Designing a minibinder against an SRPBCC family protein

The target, an SRPBCC family protein from Alphaproteobacteria: MDVERTIDIKAPVQDVWAILSDIPGYPRWNRSMQLTLDEEGRDYVAFAVPATTKEGKPYQWRLTGKLSPFREPEQVSWRLGVTGFMLLIMVIDLVPQGGDTRARFQLHLKGLMALFGRRALVGLLAVPIAGALRDLKRAAEGGEGRLRPKAVGKARIKKPRRRFR

The starting binder, 74 residues long: NKQELKEKQRLLRFAQMFYKYLKKQIKSGKLKSERERRRAEKDKRSLKEFIKEAKKDVKATEKEVKAEEAAENQ

Folding the sequences together gives this model.
Amino acid sequence: MDVERTIDIKAPVQDVWAILSDIPGYPRWNRSMQLTLDEEGRDYVAFAVPATTKEGKPYQWRLTGKLSPFREPEQVSWRLGVTGFMLLIMVIDLVPQGGDTRARFQLHLKGLMALFGRRALVGLLAVPIAGALRDLKRAAEGGEGRLRPKAVGKARIKKPRRRFR
Amino acid sequence: NKQELKEKQRLLRFAQMFYKYLKKQIKSGKLKSERERRRAEKDKRSLKEFIKEAKKDVKATEKEVKAEEAAENQ
Repeated sequence: MDVERTIDIKAPVQDVWAILSDIPGYPRWNRSMQLTLDEEGRDYVAFAVPATTKEGKPYQWRLTGKLSPFREPEQVSWRLGVTGFMLLIMVIDLVPQGGDTRARFQLHLKGLMALFGRRALVGLLAVPIAGALRDLKRAAEGGEGRLRPKAVGKARIKKPRRRFR
Repeated sequence: NKQELKEKQRLLRFAQMFYKYLKKQIKSGKLKSERERRRAEKDKRSLKEFIKEAKKDVKATEKEVKAEEAAENQ
């Protein structure tokens, strides 16, 4: 485990989960990282690894990857990169805390080349990881999870979306 | 600023290594599905654009470090 950040959220775990499990909705709340579904498959994602120029201009390293099956109502995880060279594994966990929620965001780097690039990748991602948790907190405490249809069962469905758009 | 330059150089070198690896994978024919191939091509293109910007950023940072060193010697 190469990065870990936590945040306490004043919202029930099911409200936070409704936001976290809605990958297409991420652009509305997550200003710190971009995670999107790939149009060609429900299990595929694209992720932007942020960087900033000397002048403060943003640019990005975009990678494709795979979304793991949800562990409802507690975990979203995805992995980026190539097995054998480098994998970035990103995990967000939710833990109920009395009527509120603690969220934990972890980065795991695997592979020999990931060890070579570890310092650079941690340097890129540690601040955005903390920022994504703050963005999630803001969205959940603003009631956004109560306004969405809930994914309460096994949320990952491999239905053909191409039949109905 | 010297430490910042070293971090930017390390990131650029790592991105270049990854780009070369993806080129080799695409060329080798080891990618068995068209979906895997499209993903690798997408990542390669994105890395090329990232490397282009990272090179500019390293050069700008190098110029700033040299300017700071020149000012210190006055």

The site has a hydrophobic centre and charged edges. Binder helix 1 lies against target W61, L63, F85, M86 and the helical stretch from M113 to L124. Binder helix 2 follows the target strand from Y59 to T64, reaching target E40 and Y44 at one end and the K54 loop at the other.

All structures and changes in binding here are predictions, not measurements. Each design is made from the best one so far, the incumbent, and compared with it. Changes are always to the binder.

1. Q: Were the binder to carry E7Q and D57L, how would it fare against the incumbent? A: Far worse, the prediction says, and the starting design stays. Binder E7, in helix 1, has no steady partner, while D57, in helix 2, rests against target T53 and hydrogen-bonds to the K54 backbone. Leucine cannot make that bond, a plausible cost, but the variant cannot be placed reliably and the two changes are not separated.

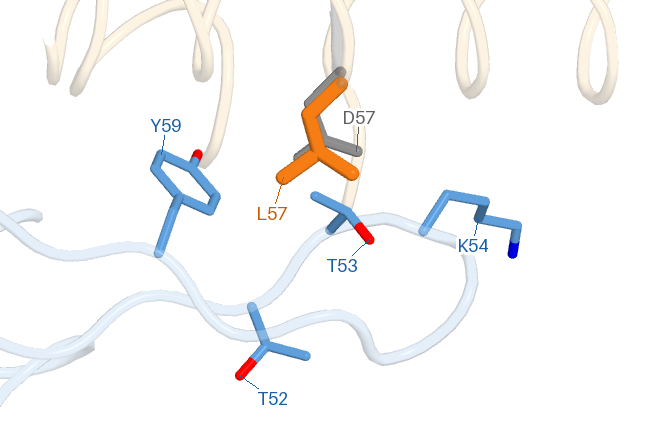
D57L overlaid on the earlier design's pose, with the old side chain gray, the new one orange and target T52, T53, K54 and Y59 blue. Here and below, any dashes link polar atoms that lie close in one sampled model; a bond that most other predictions lack is treated as absent in the text.

2. Q: What is the binding consequence of F14L with D43L? A: Reduced predicted binding, so neither is kept. In helix 1, the smaller L14 retains target M86 and L121 and picks up M113, but loses W61 and G117. In helix 2, L43 still meets target L63 but gives up the aspartate's hydrogen bonds to T64. Either the lost aromatic surface or the lost bonds could be responsible.

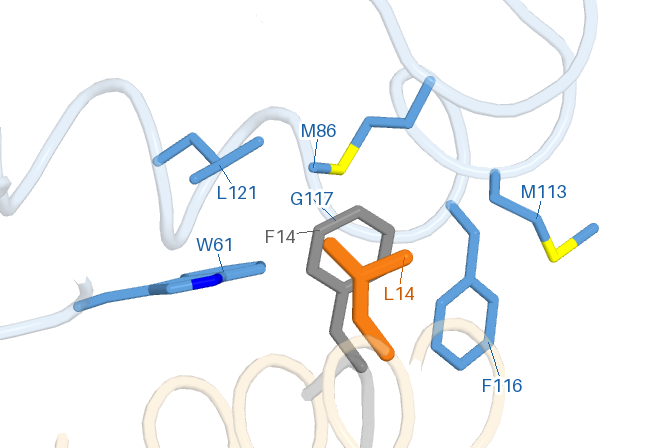
F14L among target W61, M86, M113, G117 and L121.

3. Q: Gain, loss or no change from F18Y with E53R? A: A large predicted loss, and both are dropped. Binder F18, in helix 1, nestles among target W61, L63, F85 and M86, and E53, in helix 2, lies against target Y59. The variant has no dependable position to inspect. A hydroxyl may be costly in that oily patch, or the charge reversal at 53 may be unwelcome.

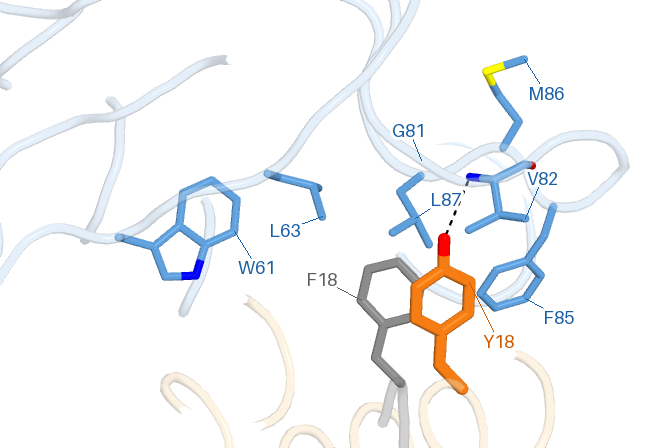
F18Y with target W61, L63, V82, F85 and M86.

4. Q: How does A60V change affinity for the target? A: It is predicted to leave it about the same, so the incumbent stands. Alanine at this helix 2 position makes no steady contact, whereas valine reaches target K54. Binder F14 also picks up target F85. Extra contact evidently need not make a better design.

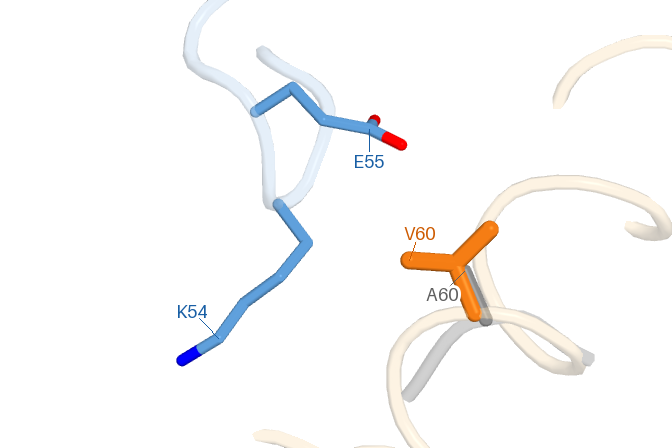
A60V beside target K54 and E55.

5. Q: Were the binder to carry F50K, how would it fare? A: It is expected to bind far worse, and F50 stays. This helix 2 ring covers target Y59, Q60 and W61, and with lysine there the binder finds no convincing placement. The likely reason is that a flexible, charged side chain is a poor substitute for a flat hydrophobic one against aromatic neighbours.

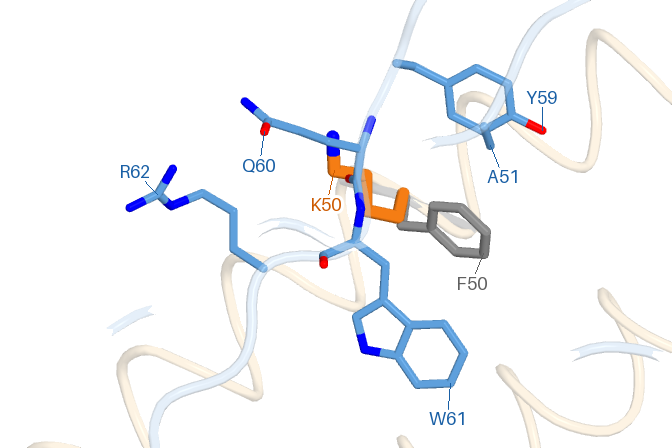
F50K overlaid on the earlier design's pose, with target Y59, Q60 and W61.

6. Q: What do S46T and E64M together mean for binding? A: Greatly reduced binding is predicted, and neither goes forward. Both sit in helix 2, where S46 touches target R62 and E64 forms a salt bridge with target K54. Methionine cannot pair charges, and branched threonine may fit the helix awkwardly. Both explanations are tentative, since the variant's position is unresolved.

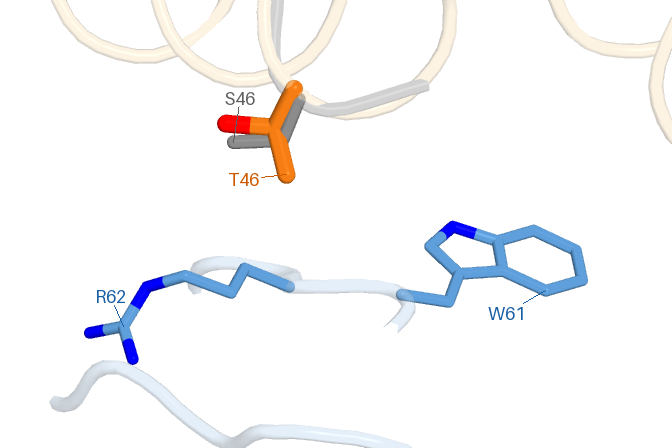
S46T overlaid on the earlier design's pose, with target W61 and R62.

7. Q: Gain, loss or no change from R35V with A60V? A: A predicted gain, and this design becomes the incumbent. In helix 2, V35 trades the arginine's hydrogen bond to the target E40 backbone for close contact with E40, while keeping Y44. V60 meets target K54 and E55, and binder R38 settles against target E40. Because A60V alone makes little difference, R35V probably supplies the benefit, by itself or in concert with V60. A compact side chain may simply fit this edge better.

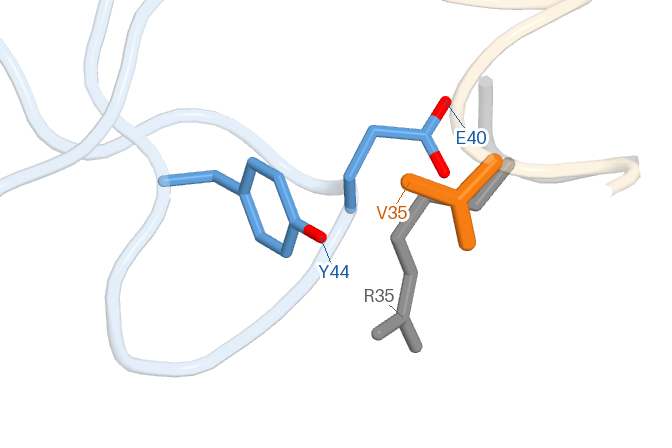
R35V beside target E40 and Y44.

8. Q: How do D43S and S46E change affinity? A: They lower predicted affinity and are set aside. In helix 2, E46 gains a salt bridge with target R62 but loses the serine's hydrogen bond to that residue's backbone. S43 keeps a hydrogen bond to target T64, yet loses the backbone bond and the snug fit against L63 and T64. Some helix 1 contacts shift too. The new charge pair apparently cannot repay what is lost.

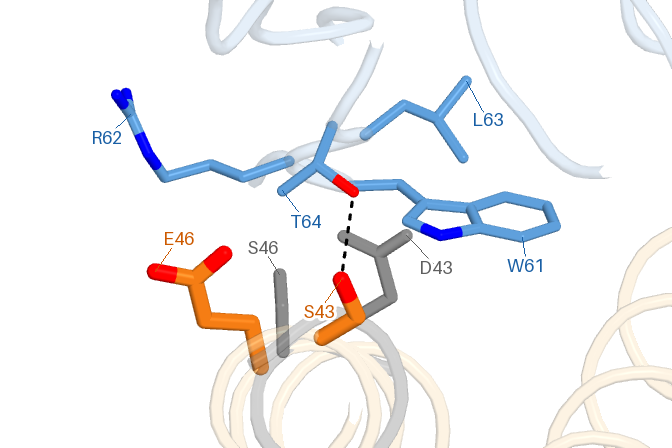
D43S and S46E with target W61, R62, L63 and T64.

9. Q: Were the binder to carry V35I, how would it compare? A: On par with the incumbent in predicted binding, so V35 remains. Isoleucine touches the same target residues, E40 and Y44, suggesting that its extra carbon finds little to do. Elsewhere, binder F50 gains target A51 while binder V60 lets go of target E55.

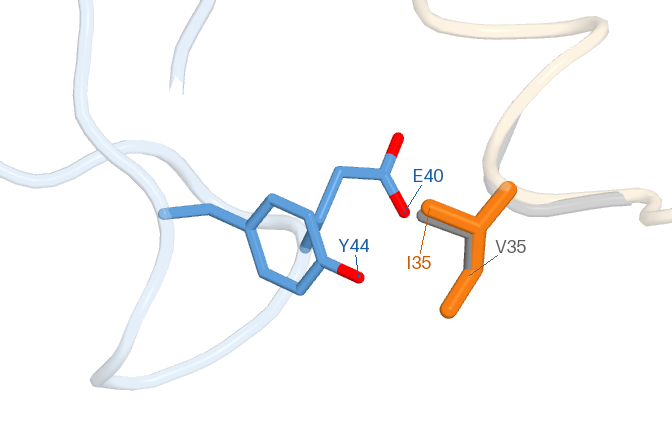
V35I beside target E40 and Y44.

10. Q: What is the binding consequence of L22F with R39K? A: Sharply reduced predicted binding, and both are discarded. In helix 1, F22 presses against target V82, which leucine only grazes. In helix 2, K39 stays against target Y44 and T64 but lacks the arginine's hydrogen bonds to the T64 side chain and backbone. Binder F18 also loses target L63, and binder K42 its salt bridge to target E40. Lysine may be unable to replace arginine's broad bonding group, or the new ring may disturb the fit.

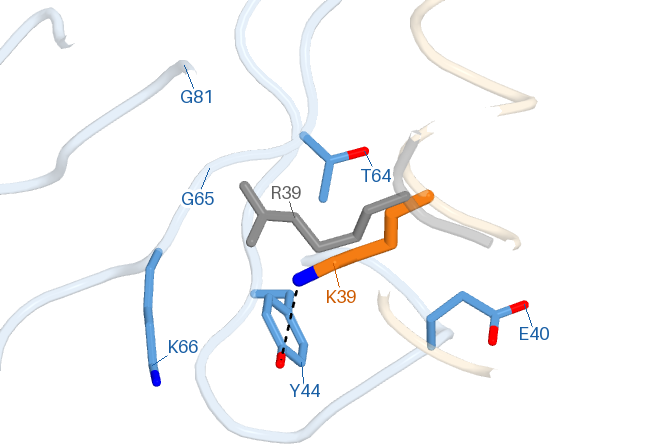
R39K with target E40, Y44, T64 and G65.

11. Q: Gain, loss or no change from D43I with E53M? A: A large computed loss, leaving the incumbent in place. Both helix 2 acids turn hydrophobic, and no trustworthy complex emerges. Isoleucine cannot reproduce the hydrogen bonds from binder D43 to target T64, which fits the earlier setbacks involving this position. Still, replacing E53 beside target Y59 could also contribute.

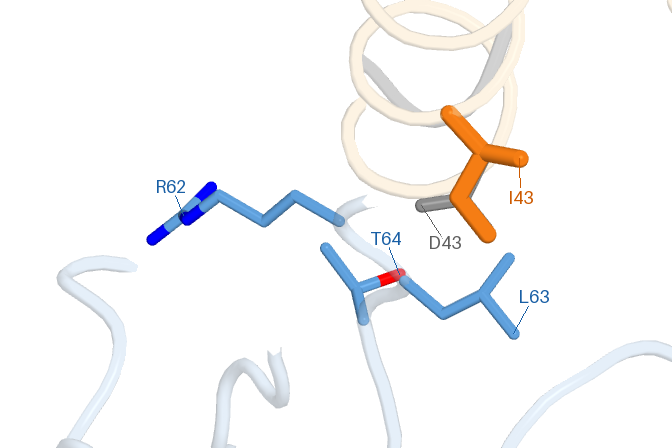
D43I overlaid on the earlier design's pose, with target R62, L63 and T64.

12. Q: How does D57E change affinity? A: It is predicted to lower it greatly, so D57 stays. The aspartate fits against target T53 and bonds to the K54 backbone, close to the like charge of E55. Glutamate keeps the charge and adds just one carbon, yet the binder can no longer be positioned with confidence. This loop seems to demand a particular reach.

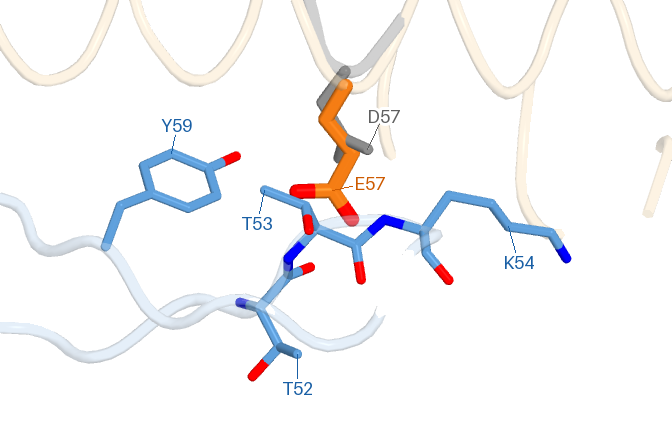
D57E overlaid on the earlier design's pose, with target T52, T53, K54 and Y59.

13. Q: Were the binder to carry E4L, how would it fare? A: It is expected to bind about as well as the incumbent, and is not adopted. In helix 1, E4 forms a salt bridge with target K54, which leucine merely brushes. The bridge appears dispensable, perhaps because binder E64 also pairs with that lysine.

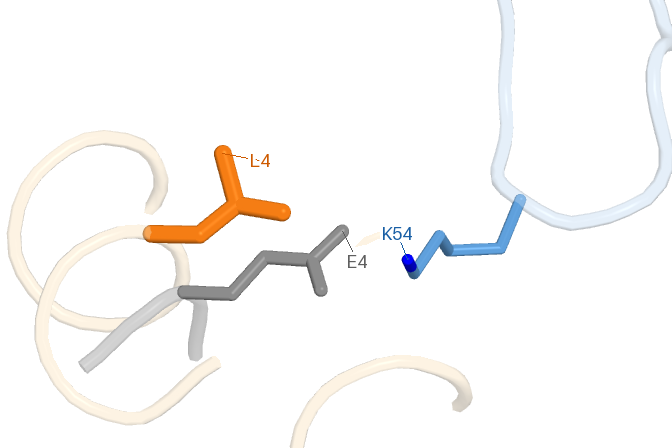
E4L beside target K54.

14. Q: What does E7Q alone mean for binding? A: Enhanced predicted binding, making this the new incumbent. By now binder E7 has a salt bridge with target R119. Glutamine exchanges it for a hydrogen bond to the target A120 backbone and contact with G123, although binder F18 loses target W61. An amide can donate a hydrogen bond where a carboxylate cannot, which may explain the gain. Suspicion for design 1 now falls on D57L, though the surrounding sequence differs.

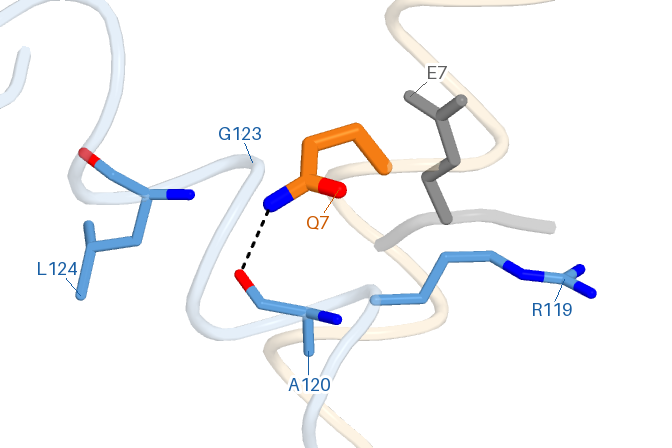
E7Q with target R119, A120, G123 and L124.

15. Q: Gain, loss or no change from A40Y? A: Essentially no predicted change, and A40 is retained. Tyrosine reaches from helix 2 to target V82, where alanine has no steady partner. Binder K8 and F14 gain contacts, while R10, R39 and E53 give some up, including the E53 salt bridge with target K57. These shifts may roughly cancel.

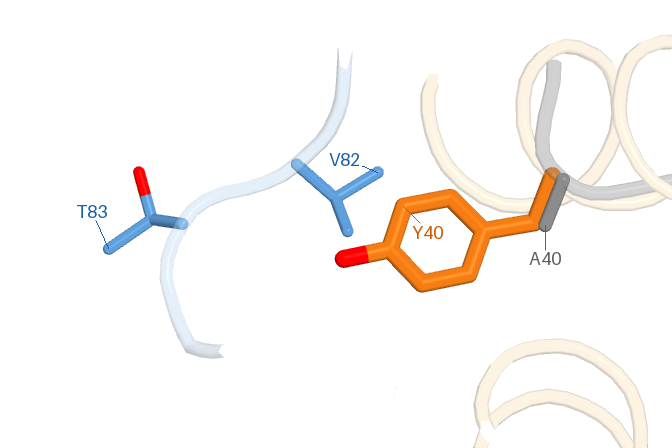
A40Y beside target V82 and T83.

16. Q: How does F14Y change affinity? A: Modelled affinity stays about level, so F14 remains. Tyrosine keeps target M86, G117 and L121, loses W61, and meets M113, hydrogen-bonding to its backbone. The hydroxyl is probably tolerated because it finds a partner while the ring preserves most of the hydrophobic fit.

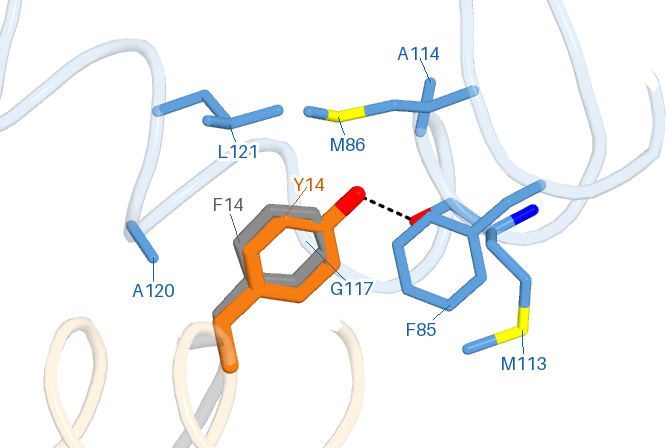
F14Y among target M86, M113, G117 and L121.

17. Q: Were the binder to carry A15N, how would it fare? A: It is predicted to bind better than the incumbent, and the change is kept. In helix 1, alanine simply touches target W61, whereas asparagine hydrogen-bonds to it. Binder F14 also gains target F85, and binder L47 gains target L63. Tryptophan is mostly hydrophobic but has a ring NH, and satisfying that group plausibly accounts for the improvement.

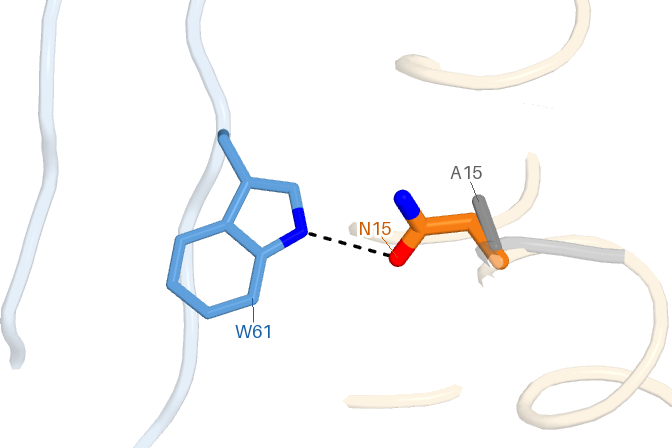
A15N beside target W61.

The best design overall is design 17, which carries E7Q, A15N, R35V and A60V. It is predicted to bind far better than the start, and its interface is modelled with confidence.

Its sequence: NKQELKQKQRLLRFNQMFYKYLKKQIKSGKLKSEVERRRAEKDKRSLKEFIKEAKKDVKVTEKEVKAEEAAENQ

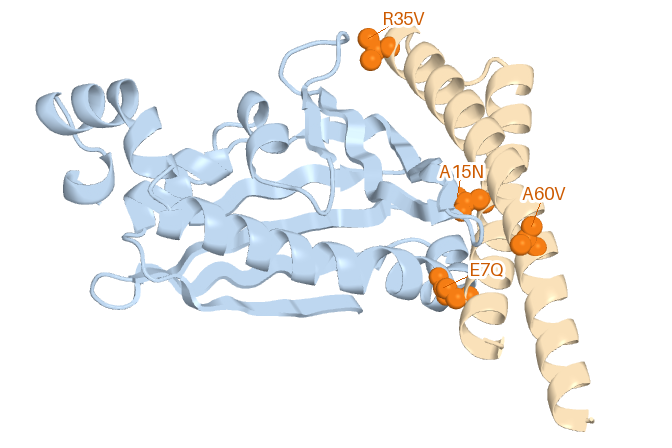
The whole final complex, with the target pale blue, the binder pale orange and the side chains that differ from the start as orange spheres.

What does this target want from a binder? At the centre, the predictions favor aromatic rings: binder F50 over target Y59 to W61, and F14, F18 and Y21 around the target's F85 loop. The evidence is clearest for F50, and position 14 also accepts tyrosine. Nearby they favor neutral amides, with binder Q7 bonding to the target A120 backbone and N15 to target W61.

Along helix 2, they favor precisely placed polar groups: a short aspartate at binder 57 for the target K54 backbone, and probably R39 and D43 for target T64, though those two are only ever changed alongside something else. Valine or isoleucine suits binder 35, against target E40 and Y44. The changes tried alone at binder 4, 40 and 60 matter little.

The predictions argue against lysine at binder 50 and a longer acid at 57. Less certainly, they discourage replacing hydrogen-bonding residues at 43 and 57 with hydrophobic ones, or disturbing F18, S46, E53 or E64. Above all, they favor keeping the aromatic centre and the bonds to target T64 and K54 intact over adding bulk or salt bridges for their own sake.